Engineer: The target is a lipocalin-like domain-containing protein from Marinifilaceae: MKRQMLLLLFGLLVLTSCNHYESKVPISSSDNSVIEKALLGEWILTSENKKDDTSGYLEVLPFNDTEYLVQLKEIKDSTQYIESIINIRMFSSEINKDIYLNLQFVGSDSEKDFMIYRFKSISGNRYKVFFLSKDLFSKTFTNSLSFQKYIENHPKEFEKAFEVEGVIERKIK

The starting design is a 74-residue minibinder: SSEEIDDELWKNKVIIINLEQFIEILERRLAVLEAKGDPESREEAAEVRRRIAELEGLLEDQEEIYEELEQALQ

Predicted starting complex, target first:
């Protein structure tokens, strides 16, 4: 019961829209994923759909040779209190020179689904963040190979199914 | 109101759990880096120790808030 209540609170605080497509499998295995050093570090997240009463902070750390450990922290501007912290496992999939990020919540036995994201560089210290929208994408896959083959064969349709989450800007130390 | 305090207690409990989880993950990474022992691993271990200490400070702050909310509920 307490674990399920925590998951509900966690879900209410997860990102701004609850519009994320959820997949049972990642686009590809993390075994061949590459850590992009440019993504490591601390970032300020400005969400497209969030009101101006919270500030988001993202910390991206290497967990192993192929996967990231990510923490998203939201702080209420008026009080400076932490509103939420979310721990995320993240790893990349490269399809036809496009990089996708597979995100999975850490520590939840009941929430093993993957969300799919893209980070597109605006400048050296700023990325626009996109998520695959469940309103725009409804195909399901039982294995990563079929997911990967779909993207390879339908790249324009897949690209149009992403919505803007916001912008991340590197926090100056 | 007691309903508002109960909501804050549950929010704070989730924050505390997730801080503890992140610290635990970093402690396991630290153990790996310390077992390797090469100069690059030692440098990364020092950075991980700093991050753990910072997170432990945040955790202590949240635990104090939780205790104050519990007392206010009585």
């Amino acid at each position: 019961m307490k674990r399920q209540m925590l998951l509900l609170l966690f879900g209410l605080l997860v990102l701004t829209s609850c519009n994320h497509y959820e997949s049972k499998v990642p686009i590809s295995s993390s075994d061949n994923s590459v850590i992009e050093k440019a993504l490591l570090g601390e970032w300020i997240l400005t969400s497209e759909n969030k009101k101006d009463d919270t500030s988001g902070y993202l910390e991206v750390l290497p967990f192993n040779d192929t996967e990231y450990l990510v923490q998203l922290k939201e702080i209420k501007d008026s009080t400076q209190y932490i509103e939420s912290i979310i721990n995320i496992r993240m790893f990349s999939s490269e399809i036809n020179k496009d990089i996708y990020l597979n995100l999975q919540f850490v520590g939840s036995d009941s929430e093993k689904d993957f969300m799919i994201y893209r980070f597109k560089s605006i400048s050296g210290n700023r990325y626009k963040v996109f998520f695959l929208s469940k309103d725009l994408f409804s195909k399901t896959f039982t294995n990563s190979l079929s997911f990967q083959k779909y993207i390879e064969n339908h790249p324009k349709e897949f690209e149009k199914a992403f919505e803007v989450e916001g912008v991340i800007e590197r926090k100056i130390k | 109101s007691s309903e508002e305090i109960d909501d804050e207690l549950w929010k704070n409990k989730v924050i505390i759990i997730n801080l503890e989880q992140f610290i635990e993950i970093l402690e396991r990474r630290l153990a790996v880096l310390e077992a390797k022992g090469d100069p690059e691993s030692r440098e990364e271990a020092a950075e991980v120790r700093r991050r753990i200490a910072e997170l432990e400070g945040l955790l202590e702050d949240q635990e104090e808030i939780y205790e104050e909310l519990e007392q206010a509920l009585q």

Where does it sit?

Analyst: Its first helix lies across the target's strands, meeting hydrophobic L61, L69 and I85, polar N87, acidic E83, and loop residues F63 and V106. Its second helix reaches the target's E42 and E59. Every structure and outcome here is computed rather than measured. We compare each variant with the working design, the best so far.

Engineer: So if I introduce N18→L and R51→E into the binder, does binding go down?

Analyst: No, it is predicted to hold steady, and we keep the starting design. In helix 1, L18 still touches the target's I85 but loses asparagine's hydrogen bonds with I85 and N87. In helix 2, E51 gives up the salt bridges to the target's E42 and E59. The binder also sits differently, so those bonds may still matter in the original pose.

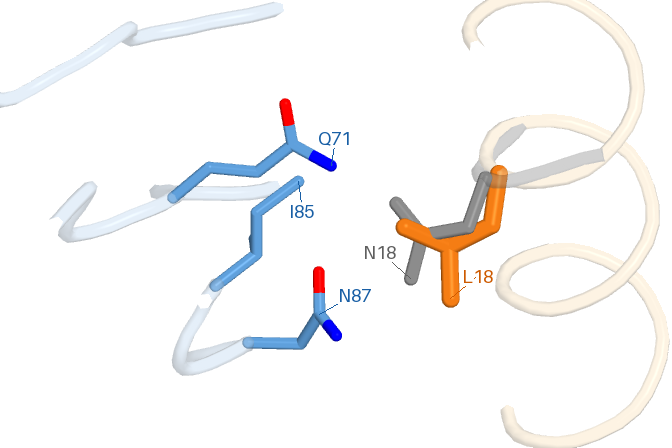
N18→L near target Q71, I85 and N87, with the old binder laid onto the new pose, the old side chain gray, the new one orange and target residues blue. The close-ups each come from a single predicted structure, whose polar contacts are dashed; the text goes by what most predictions agree on, which may be fewer bonds.

Engineer: Should Q21→R with F22→Y go into the affinity-maturation round?

Analyst: No, the pair is predicted to undermine binding. The binder's Q21 hydrogen-bonds to the target's N87, while F22 rests against L61, L69, Q71 and N87. The variant has no reliable pose. A longer, charged side chain or an added hydroxyl could disturb this patch, but I can't separate them.

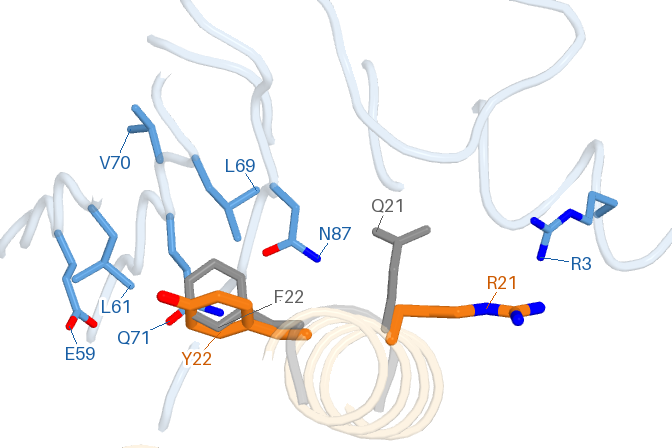
Q21→R and F22→Y laid onto the earlier pose, near target L61, L69, Q71 and N87.

Engineer: Predict the outcome of R28→Q on complex formation.

Analyst: It is predicted to leave complex formation unaffected. Neither side chain at this helix 1 position makes a lasting target contact, which probably explains why the charge is dispensable. R28 stays.

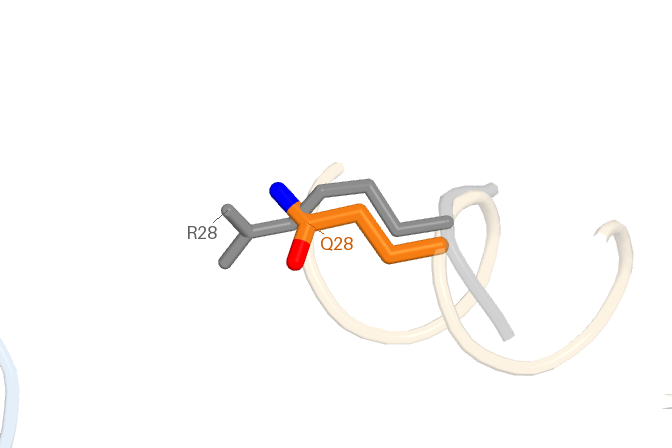
R28→Q, with no target residue close enough to draw.

Engineer: Would you expect F22→D with R29→E to destabilise the complex?

Analyst: Yes, I expect so, and no dependable pose emerges. Two acids replace the binder's F22 ring and its R29, which lies against the target's P62 and hydrogen-bonds to the F63 backbone. Aspartate offers little hydrophobic surface, and glutamate cannot donate that bond. Either loss could be responsible.

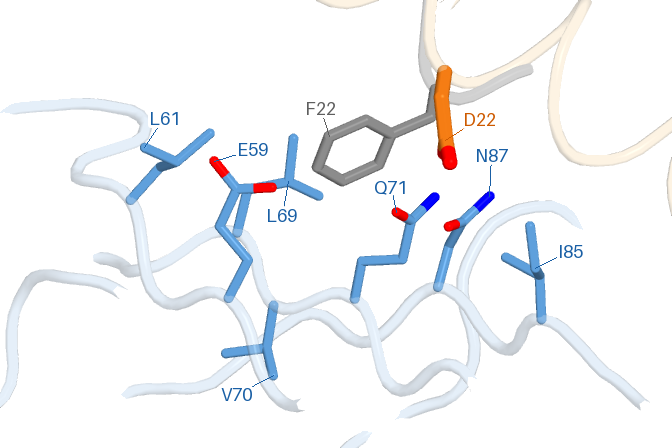
F22→D laid onto the earlier pose, near target L61, L69 and Q71.

Engineer: Does the variant with K11→Y and Q21→N gain or lose affinity?

Analyst: It loses predicted affinity, and its placement is uncertain. Tyrosine cannot replace the salt bridge from the binder's K11 to the target's E83. Asparagine keeps Q21's amide but is a carbon shorter and may not reach the target's N87. The pair doesn't tell us which matters more.

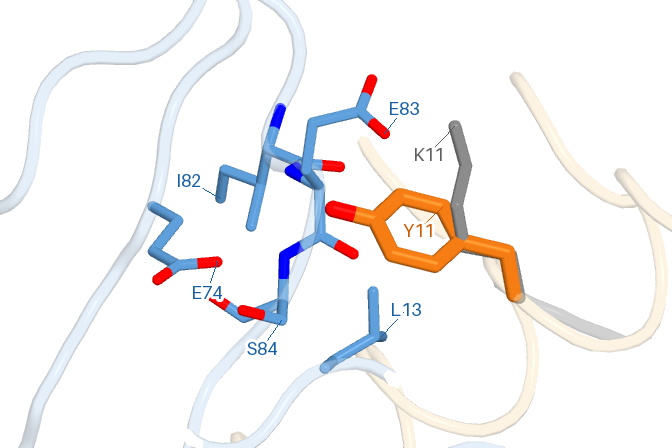
K11→Y laid onto the earlier pose, near target I82, E83 and S84.

Engineer: If I introduce F22→D alone, does binding go down?

Analyst: Yes, it is predicted to drop, again without a trustworthy pose. This change is therefore enough to hurt even with R29 intact. The likely reason is that the target's L61 and L69 lose a large nonpolar partner and face a charge that prefers water.

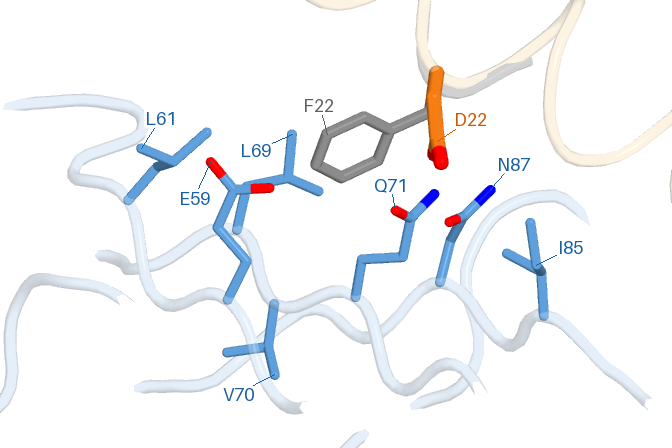
F22→D laid onto the earlier pose, near target L61, L69, V70 and Q71.

Engineer: Is K36→R one for the maturation round?

Analyst: It's optional, since modelled binding seems unaffected. Both residues are positive, and neither holds a steady target contact from this part of helix 1. We keep K36.

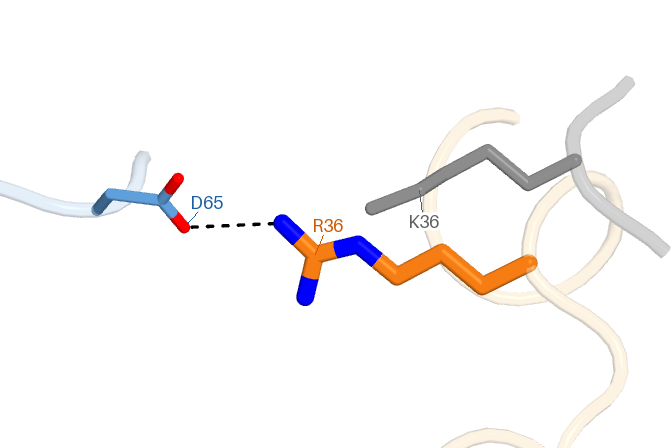
K36→R near target D65.

Engineer: What does I25→L do to complex formation?

Analyst: Complex formation is predicted to be strongly favoured, and this becomes the working design. Leucine touches the same target residues as isoleucine, F63 and L69, but its neighbours in helix 1 adjust. The binder's F22 now also reaches V70, L26 meets L69, and R29 trades packing on P62 for packing on F63. Leucine branches farther from the backbone and suits helices well, so it may let this whole face settle more snugly.

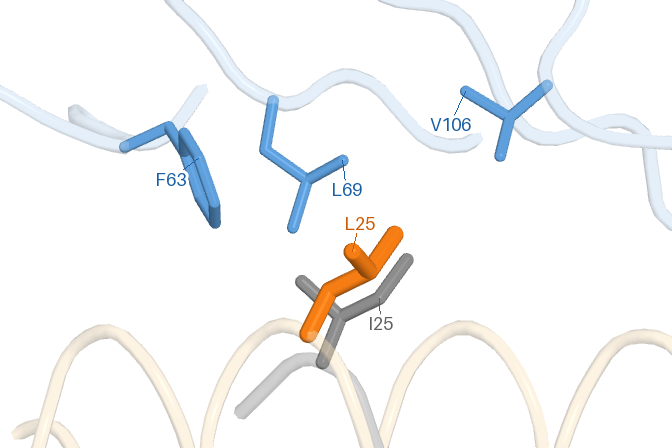
I25→L near target F63, L69 and V106.

Engineer: Would you expect K11→E with I65→Q to destabilise the complex?

Analyst: Yes, severely, in the prediction. E11 loses the salt bridge to the target's E83, whose charge it now shares. In helix 2, the binder's I65 rests on the target's Y81, which polar glutamine only grazes. A new hydrogen bond from the binder's Q21 to the V106 backbone apparently cannot compensate. Both changes may contribute, and neither is kept.

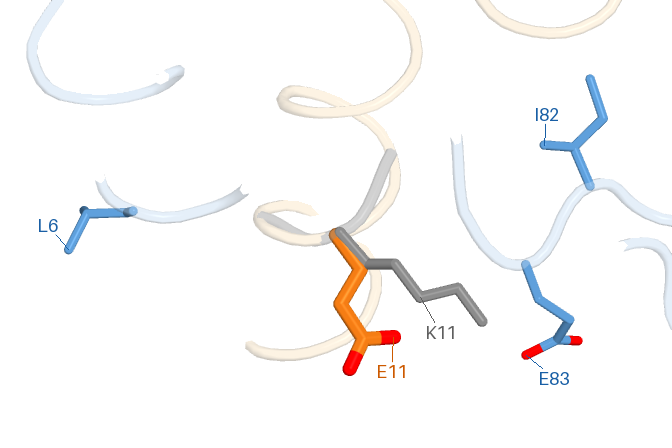
K11→E near target L6, I82 and E83.

Engineer: Does N18→A with I65→L gain or lose affinity against the working design?

Analyst: It loses a great deal of predicted affinity and has no settled pose. Alanine cannot make the side-chain hydrogen bond from the binder's N18 to the target's I85 backbone, and it offers less packing surface. Leucine keeps position 65 hydrophobic but alters the shape offered to the target's Y81. I can't assign the loss to either alone.

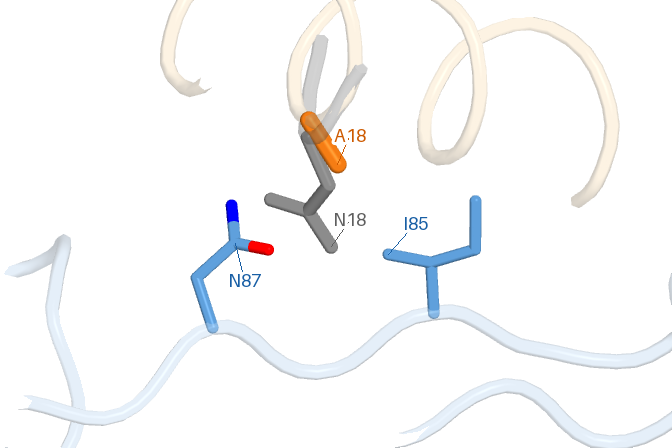
N18→A laid onto the earlier pose, near target I85 and N87.

Engineer: And if I introduce E44→R, does binding go down?

Analyst: Yes, the predicted drop is large. This helix 2 position only brushes the target's P62, before and after. The differences lie in helix 1, where L26 loses the target's L69, and R29 moves its hydrogen bond from the F63 backbone to that of P62, also packing there. The new positive charge may displace the binder's R29, though the direct contacts don't explain so large an effect.

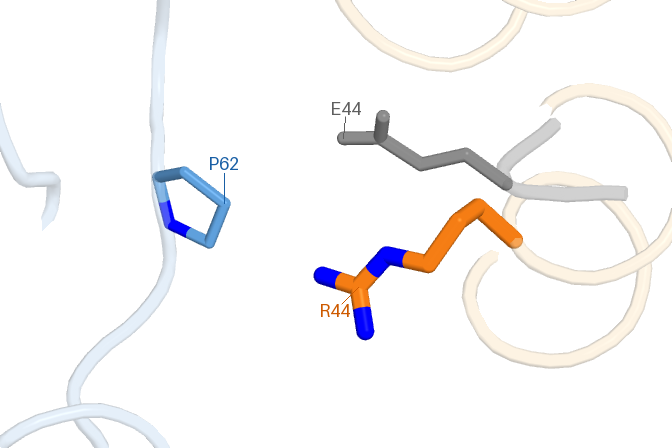
E44→R near target P62.

Engineer: Should Q21→E go into the maturation round?

Analyst: It's optional, as predicted binding is about the same. Glutamate has glutamine's length, keeps the hydrogen bond to the target's N87 and the contact with V106, and adds a bond to the G107 backbone. That extra bond brings no clear benefit, perhaps because a charge costs more to take out of water. Q21 stays.

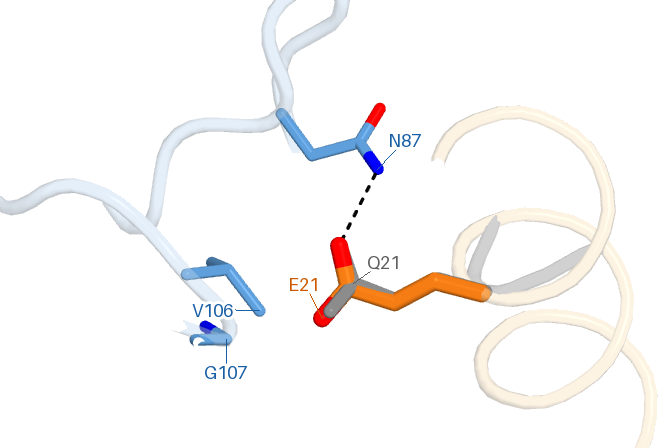
Q21→E near target N87, V106 and G107.

Engineer: What is your prediction for complex formation with R51→Q?

Analyst: It is predicted to be strongly disfavoured. In the working design, R51 lies against the target's E59 and forms a salt bridge with it. Neutral glutamine keeps no steady contact, and the binder shifts. The charge probably helps hold this pose. It isn't a universal requirement, since R51→E is tolerated alongside N18→L in the starting design, also with an altered pose.

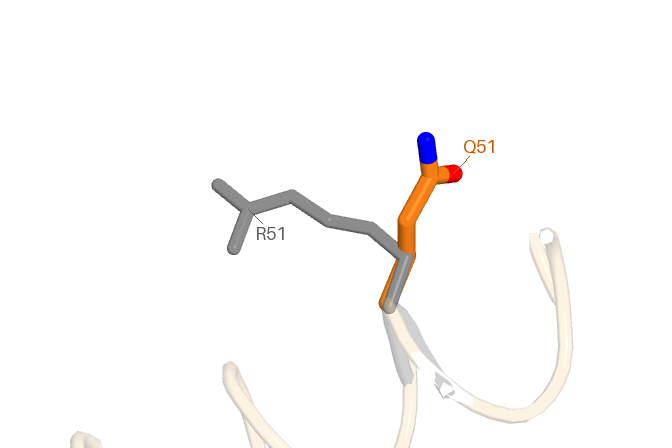
R51→Q with the old binder laid onto the new pose and no target residue close enough to draw.

Engineer: Would you expect E8→R with R51→K to destabilise the complex?

Analyst: No, I expect it to be stabilised, and both changes enter the working design. Early in helix 1, E8 has no lasting target contact, whereas R8 lies against the target's Y81, as arginine often does with aromatic rings. K51 keeps the contact with the target's E59 and forms salt bridges to both E59 and E42. Each is a plausible gain, but the credit belongs to the pair.

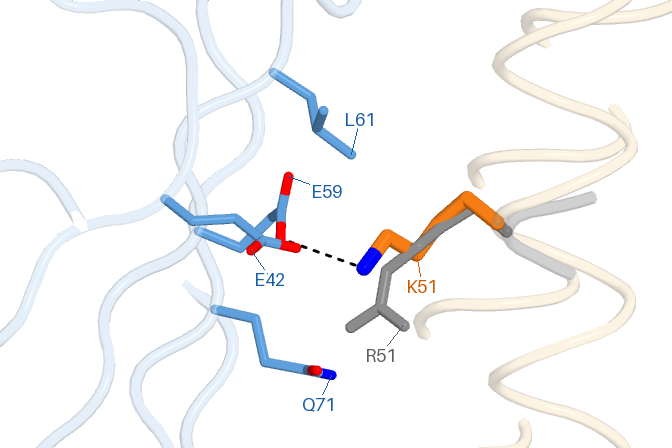
R51→K near target E42, E59, L61 and Q71.

Engineer: Does the K11→F variant gain or lose affinity?

Analyst: Its predicted affinity falls sharply, and no convincing pose remains. Phenylalanine cannot pair with the target's E83 as lysine does. This change stands alone, and it agrees with the paired variants carrying tyrosine or glutamate here, so I infer that the salt bridge is important.

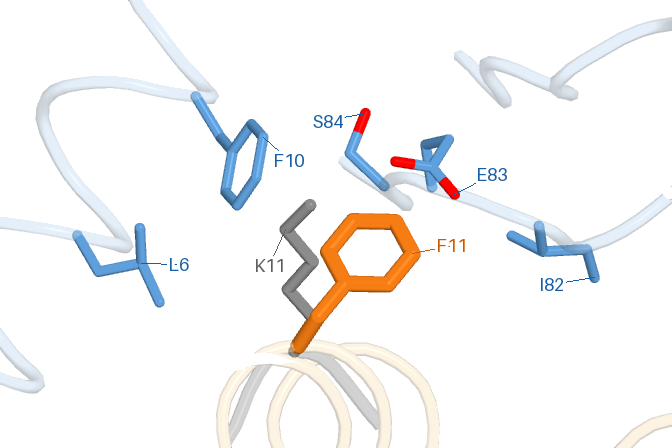
K11→F laid onto the earlier pose, near target F10, I82 and E83.

Engineer: If I introduce Q21→E now, with R8 and K51 present, does binding go down?

Analyst: No, it is again predicted to hold steady. E21 preserves the contacts with the target's N87 and V106 and adds the G107 backbone bond. Amide and acid seem interchangeable at this length, so we retain Q21.

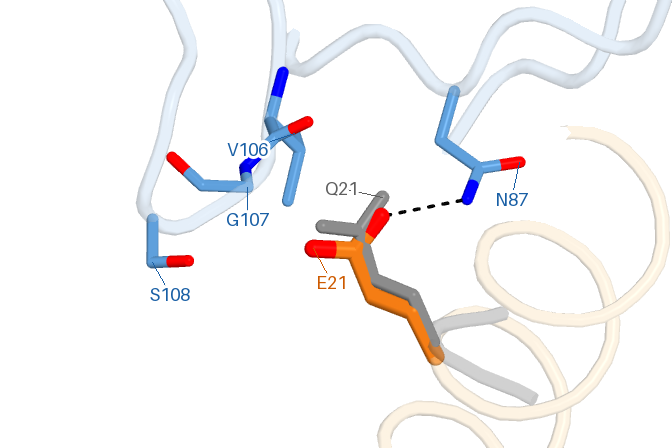
Q21→E near target N87, V106, G107 and S108.

Engineer: Does V14→N belong in the maturation round?

Analyst: It's optional, with no clear effect on predicted binding. The binder's V14, in helix 1, has no consistent target contact, and asparagine merely skims the target's L7. The position seems too peripheral for this swap to matter, and V14 stays.

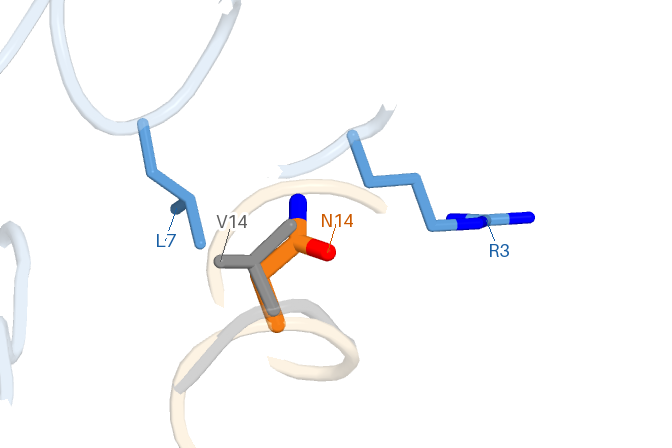
V14→N near target R3 and L7.

Engineer: Predict the outcome of I15→V with N18→A.

Analyst: Complex formation is predicted to be heavily disfavoured, with no reliable pose. The binder's I15 fits against the target's I82, E83, S84 and I85, and valine offers one carbon less. Alanine also removes N18's side-chain bond to the I85 backbone. Both variants containing A18 fare badly, which casts suspicion on it, but each carries a second change.

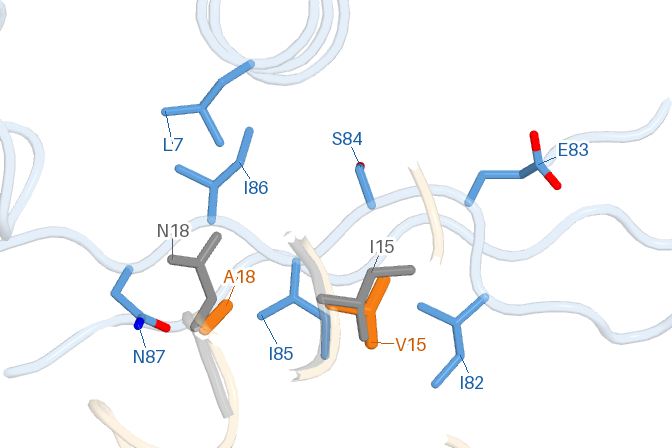
I15→V and N18→A laid onto the earlier pose, near target I82, E83, S84, I85 and N87.

Engineer: Which design comes out best overall?

Analyst: The one carrying E8→R, I25→L and R51→K, predicted to bind far better than the start, with a confidently modelled interface: SSEEIDDRLWKNKVIIINLEQFIELLERRLAVLEAKGDPESREEAAEVRRKIAELEGLLEDQEEIYEELEQALQ

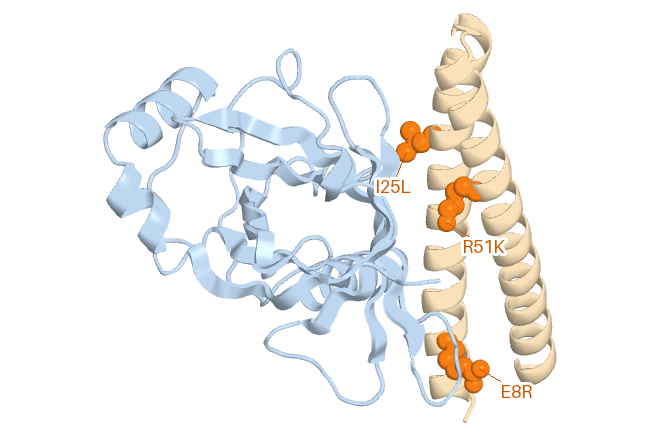
The final complex, with the target pale blue, the binder pale orange and the side chains that differ from the start as orange spheres.

Engineer: What does this target want from a binder?

Analyst: The predictions favour a closely fitted hydrophobic face on helix 1. The binder's F22, L25 and L26 cover the target's L61, F63 and L69, and shape matters, with leucine much preferred to isoleucine at 25. The binder's I15 and L19 cover I85, though neither is changed alone.

Around that face, they favour positive side chains opposite the target's acids: K11 for E83, and lysine or arginine at 51 for E59 and E42. K51 does best, accompanied by R8 against the target's Y81. Position 21 accepts glutamine or glutamate for bonding to N87. N18 and R29 bond to the target's backbone and look worth keeping, though the evidence comes from paired changes. Binder positions 14, 28 and 36 tolerate the changes tried.

The predictions argue against aspartate at 22, losing the positive charge at 11, glutamine at 51, arginine at 44 and, less certainly, alanine at 18.